Designing a minibinder against a bacterial putative pterin-4-alpha-carbinolamine dehydratase

This site posed a mixed chemical problem. The target, a putative bacterial pterin-4-alpha-carbinolamine dehydratase, presented an oily helical face with polar and charged groups to accommodate, beside a strand edge offering backbone hydrogen bonds. None of these binders was made or assayed; all structures and outcomes were computed.

Target sequence: MARMNERQIAAALRSLRGWKRDGGSFRRTFRRKDFAAAMGFVQSVALLAERMDHHPDIDIRWNTVTLVLSTRSEGGITHRDVDLAERINSLS

Starting binder, 85 residues: SVQTFSFFLPSGRRVTVRVDFPDPNAELSPEETFEVRRSADGSSYESEYRSTLLYRDASGRVVRERPFRVRVRYSKNEPVRVEIS

The binder laid its strands across the helical face and paired its second strand with the target's edge. Each step edited the best binder so far, called the parent sequence.

Step 1. The edits were leucine 28 to asparagine and isoleucine 84 to methionine. Leu28, in strand 3, had rested on target Phe35, and Ile84, in strand 7, on target Ala36 and Ala37. Judged against the parent sequence, the predicted hold was far looser. No reliable pose emerged. A polar amide may have suited Phe35 poorly, but neither edit was isolated.

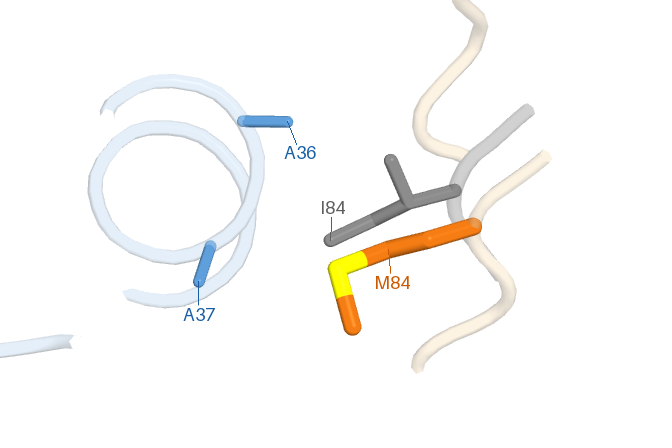
Isoleucine 84 to methionine near target Ala36 and Ala37, with the old side chain gray, the new orange and target residues blue. Dashes in these pictures mark polar contacts in a single prediction; the text counts only contacts that most of the models share.

Step 2. Tyrosine 74 to glutamate replaced a strand 6 ring lying against target Leu47, Leu48 and Arg51. The edit was flagged as a predicted affinity gain and was kept. Glu74 retained those contacts and added salt bridges to target Arg51 and Arg87, while binder Lys76 left the like-charged Arg51. Better charge matching was the likely cause.

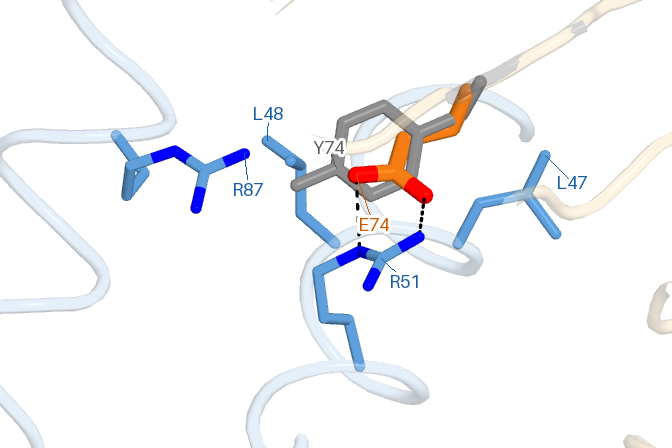
Tyrosine 74 to glutamate with target Leu47, Leu48, Arg51 and Arg87.

Step 3. Proline 22 to methionine altered a loop residue touching target Trp62. The predicted consequence was greatly weakened binding. The variant could not be placed with confidence, perhaps because proline's rigid ring had steadied the loop leaving the paired strand.

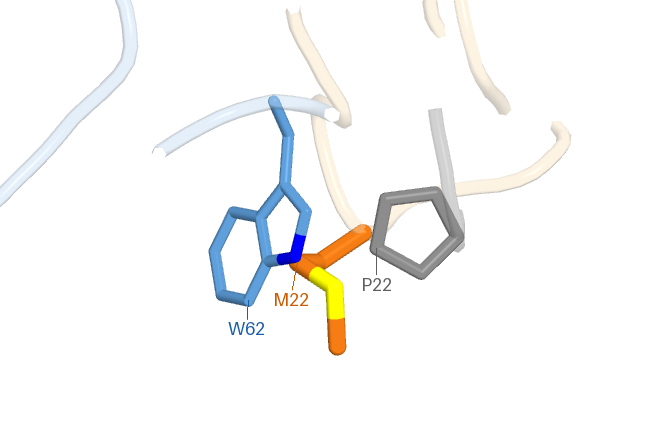
Proline 22 to methionine, overlaid on the parent pose, with target Trp62.

Step 4. Glutamate 48 to lysine and tyrosine 49 to phenylalanine changed neighbors in strand 5. Glu48 had grazed target Gln43, and Tyr49 had leaned on target Met39. Modelled target engagement was sharply reduced. With no dependable pose, either the charge reversal or the missing hydroxyl could have been responsible.

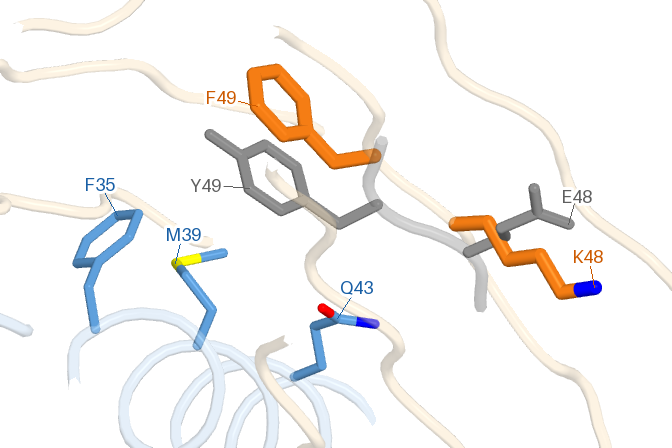
Glutamate 48 to lysine and tyrosine 49 to phenylalanine, overlaid on the parent pose, with target Phe35, Met39 and Gln43.

Step 5. Valine 19 to isoleucine enlarged a strand 2 side chain contacting target Phe35. Against the parent sequence, the computed hold was much looser. No convincing complex formed. Both residues branch at the beta carbon, so the extra methyl group may have had little freedom to avoid its neighbors.

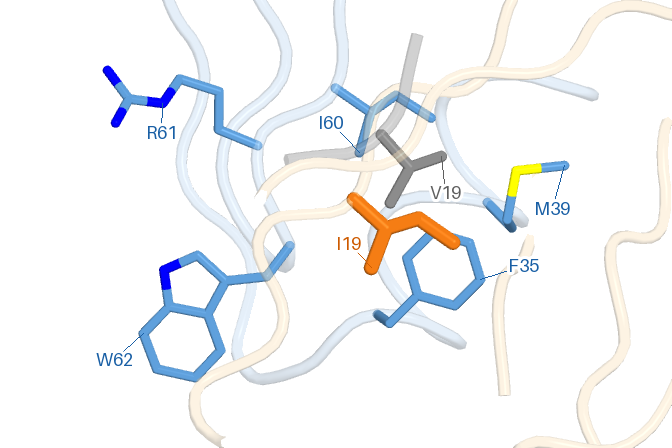
Valine 19 to isoleucine, overlaid on the parent pose, with target Phe35, Met39 and Ile60.

Step 6. Leucine 9 to methionine came with valine 70 to phenylalanine. Leu9, in strand 1, had touched target Ala46 and Glu50. Val70, in strand 6, had fitted against target Ala36, Met39 and Gln43, hydrogen bonding to the last through its backbone. The pair was flagged as a large predicted affinity loss. The pose became uncertain, possibly because a ring crowded valine's space.

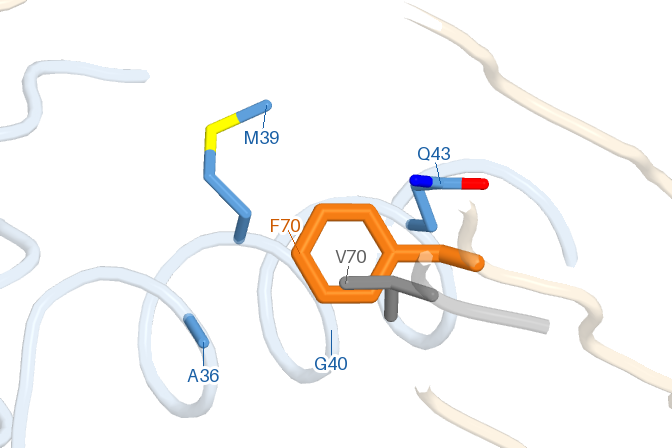
Valine 70 to phenylalanine with target Ala36, Met39, Gly40 and Gln43.

Step 7. Glutamate 46 to tyrosine changed a strand 5 residue that only brushed target Leu47. The computed consequence was much weaker binding. No trustworthy pose remained, and so faint a contact did not explain the result.

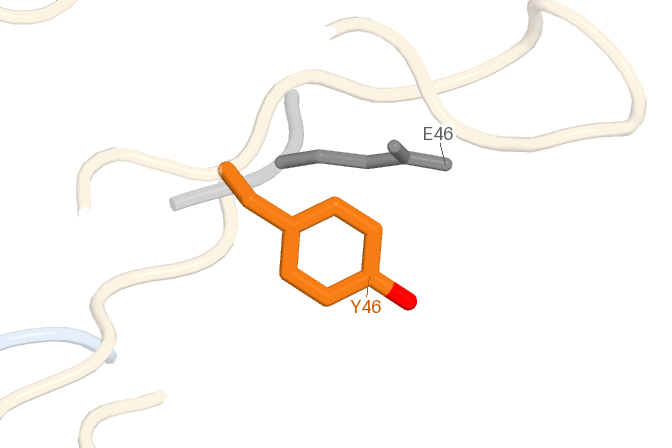
Glutamate 46 to tyrosine, overlaid on the parent pose, with no target residue close enough to draw.

Step 8. The edits were phenylalanine 34 to tyrosine and glutamate 48 to methionine. Phe34, in strand 4, had pressed on target Gln43, which Glu48 merely skimmed. Predicted engagement fell far below the parent's. No pose was credible. As in step 4, the acid at binder position 48 had been removed, but again alongside another edit.

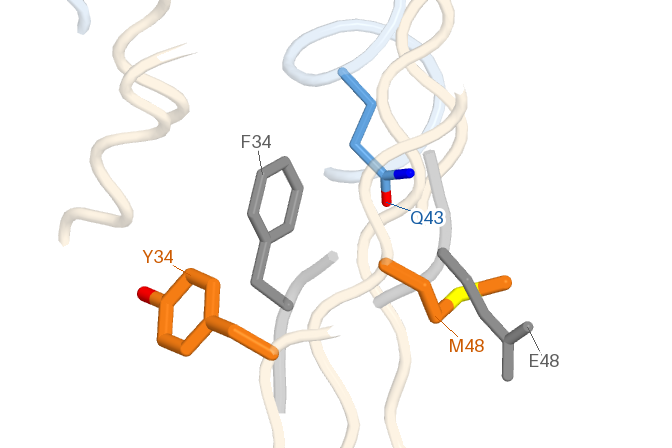
Phenylalanine 34 to tyrosine and glutamate 48 to methionine, overlaid on the parent pose, with target Gln43.

Step 9. Glycine 42 to alanine added a methyl group to a loop just reaching target Arg51. The variant's predicted hold was far looser than the parent's. Its placement was unresolved. The contact explained little, though the loop may have needed backbone angles that favor glycine.

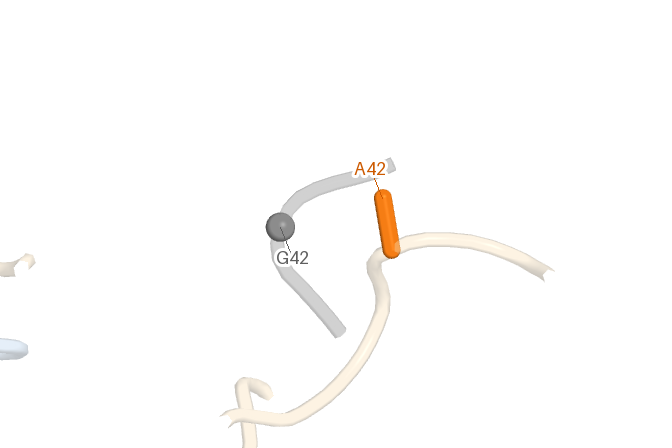
Glycine 42 to alanine, overlaid on the parent pose, with no target residue near enough to show.

Step 10. Threonine 16 to isoleucine removed a hydroxyl from strand 2, where Thr16 had scarcely met target Ile58. The edit was flagged as a steep drop in predicted affinity. It yielded no reliable complex, for reasons the contacts did not reveal.

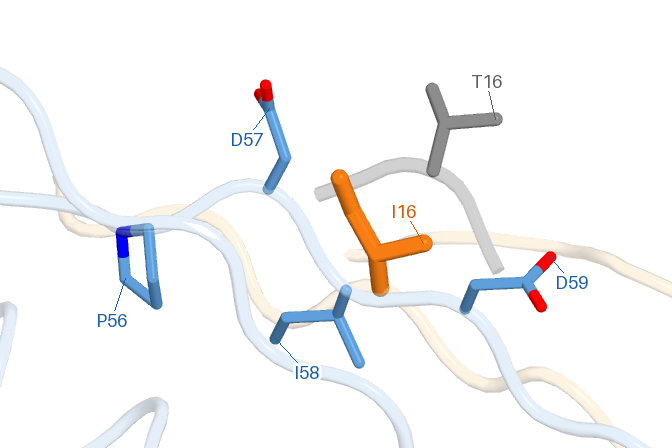
Threonine 16 to isoleucine, overlaid on the parent pose, with target Pro56, Asp57, Ile58 and Asp59.

Step 11. Leucine 9 to methionine returned, now with phenylalanine 34 to methionine. Leu9 had contacted target Ala46 and Glu50, and Phe34 target Gln43. The predicted consequence was strengthened binding, and both edits were carried forward. The methionines kept these partners, and Met9 also reached target Leu47. Binder Arg18 and Phe21 gained packing with target Asp59 and Phe35, respectively. Flexible side chains may have settled more closely, though neither edit earned sole credit. The result also pointed to Phe70 as the trouble in step 6.

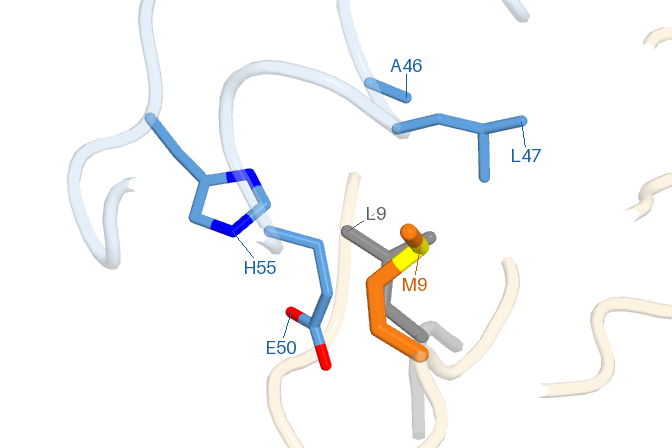
Leucine 9 to methionine with target Ala46, Leu47, Glu50 and His55.

Step 12. Arginine 38 to leucine accompanied lysine 76 to glutamate. Arg38, in strand 4, had no steady partner, while the loop residue Lys76 again lay against target Arg51. Modelled engagement was comparable, so the parent sequence stayed. Leu38 remained unengaged, Glu76 formed a salt bridge with Arg51, and binder Asp23 met target Trp62. However, binder Met9 lost target Ala46 and binder Pro10 lost target Glu50. These shifts may have cancelled out, or a second acid beside Arg51 may have added little.

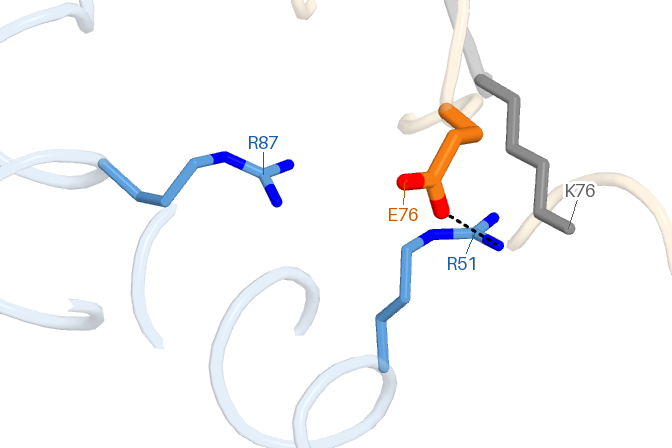
Lysine 76 to glutamate with target Arg51 and Arg87.

Step 13. The edits were valine 19 to leucine and valine 82 to isoleucine. Val19 had touched target Phe35, and Val82, in strand 7, had grazed target Gly40 and Ser44. The predicted hold was neither firmer nor looser, and the parent sequence stood. Leu19 contacted both Phe35 and target Ile60, and Ile82 settled against Gly40. Since leucine and isoleucine are isomers, the contrast with step 5 suggested that shape mattered at position 19, although the accompanying edits differed.

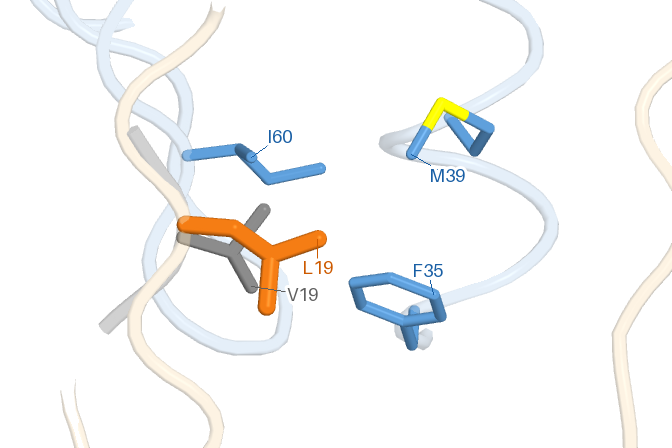
Valine 19 to leucine with target Phe35, Met39 and Ile60.

Step 14. Methionine 9 to alanine came with arginine 13 to glutamate. Met9 had covered target Ala46, Leu47 and Glu50. Arg13, in strand 2, had formed a salt bridge with target Asp53 and a hydrogen bond with target His55. The pair was flagged as a large computed affinity loss. No pose was dependable; lost packing, repulsion from Asp53, or both could have been the cause.

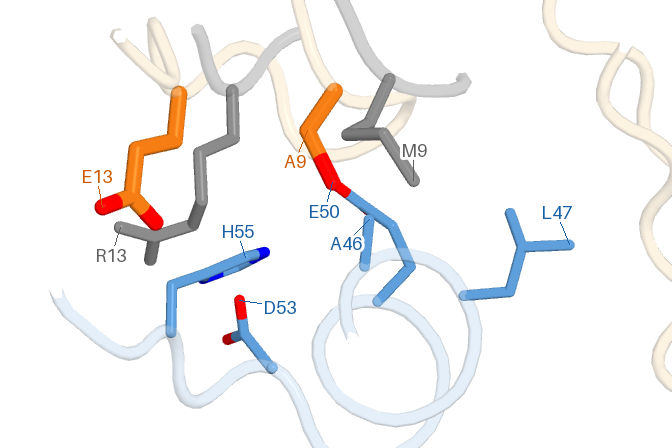
Methionine 9 to alanine and arginine 13 to glutamate with target Ala46, Leu47, Glu50, Asp53 and His55.

Step 15. The edits were leucine 28 to valine and valine 72 to phenylalanine. Leu28 had met target Phe35, while Val72, in strand 6, had nestled among target Gly40, Gln43, Ser44 and Leu47. The expected consequence was severely weakened binding. The variant found no clear placement. Val28 may have fallen short, or Phe72 may have been too bulky for a spot so near the helix backbone.

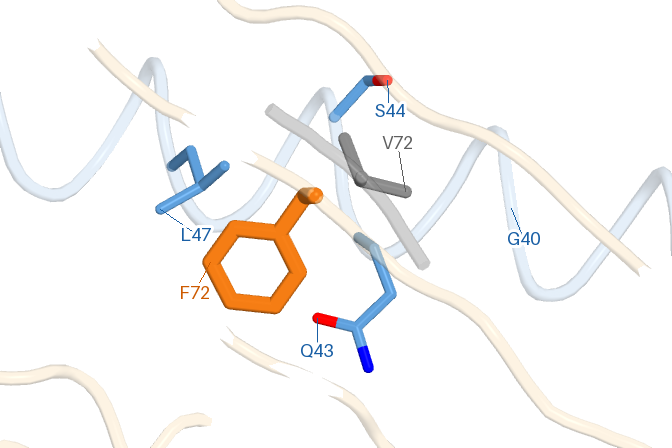
Valine 72 to phenylalanine with target Gly40, Gln43, Ser44 and Leu47.

Step 16. Valine 17 to isoleucine was paired with glutamate 48 to aspartate. Val17, in strand 2, had rested on target Ile60, and Glu48 had brushed target Gln43. Predicted engagement improved, and both edits entered the parent sequence. Ile17 now spanned target Val42 and Ile60, while Asp48 kept the negative charge and the faint contact. Fuller hydrophobic packing was a plausible reason, though neither edit was tried alone.

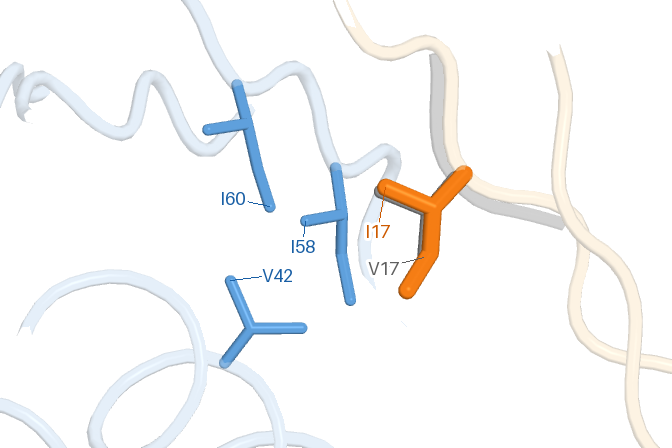
Valine 17 to isoleucine with target Val42, Ile58 and Ile60.

Step 17. Valine 36 to serine changed a strand 4 residue in marginal contact with target Leu47. Judged against the parent sequence, the modelled hold was looser, and the edit was dropped. Ser36 had no steady partner. Binder Ile17 traded target Val42 and Ile60 for Met39, and binder Ser47 gained contacts with target Gln43. Valine may have helped keep the sheet seated.

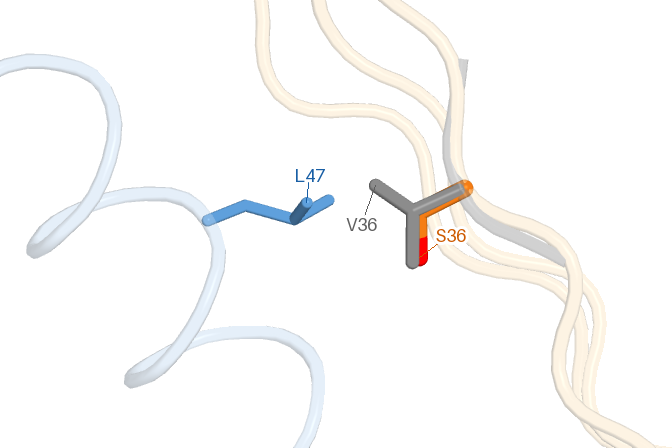
Valine 36 to serine with target Leu47.

The best design came from step 16 and carried Met9, Ile17, Met34, Asp48 and Glu74. Its interface was modelled with confidence, and its predicted binding far exceeded the starting binder's.

Final sequence: SVQTFSFFMPSGRRVTIRVDFPDPNAELSPEETMEVRRSADGSSYESDYRSTLLYRDASGRVVRERPFRVRVRESKNEPVRVEIS

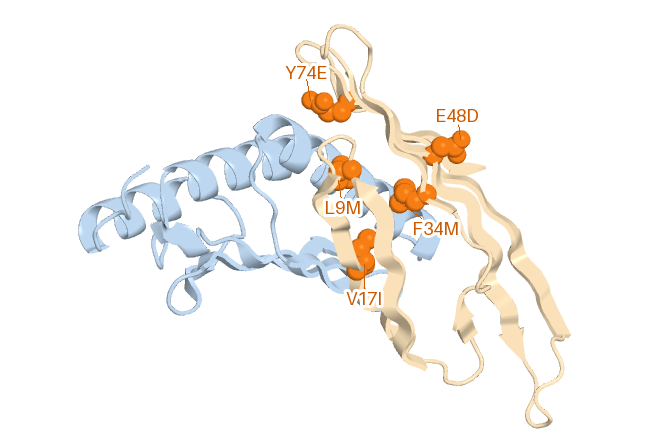
The final complex, with the target pale blue, the binder pale orange and side chains differing from the start as orange spheres.

For this target, the predictions favored closely fitted nonpolar side chains: binder Val19, Phe21, Leu28 and Phe68 around target Phe35, Ile17 against target Val42 and Ile60, and Met9 and Met34 along the helix. Small valines suited binder positions 70 and 72. Polar contacts completed the interface. Binder Arg18 and Asp20 paired backbones with the target strand and formed salt bridges to its Asp59 and Arg61, respectively. Binder Ser11, Arg13 and Ser47 hydrogen bonded to target Glu50, His55 and Gln43, in that order. Target Arg51 favored an acid at binder position 74, with no clear benefit from another at 76.

The predictions argued against isoleucine at binder position 19 and against the replacements tried for Pro22, Gly42, Thr16, Val36 and Glu46, even though the last four hardly reached the target. More tentatively, because the edits came in pairs, they disfavored rings at 70 and 72, a shorter or polar residue at 28, alanine at 9, an acid at 13 and loss of the acid at 48.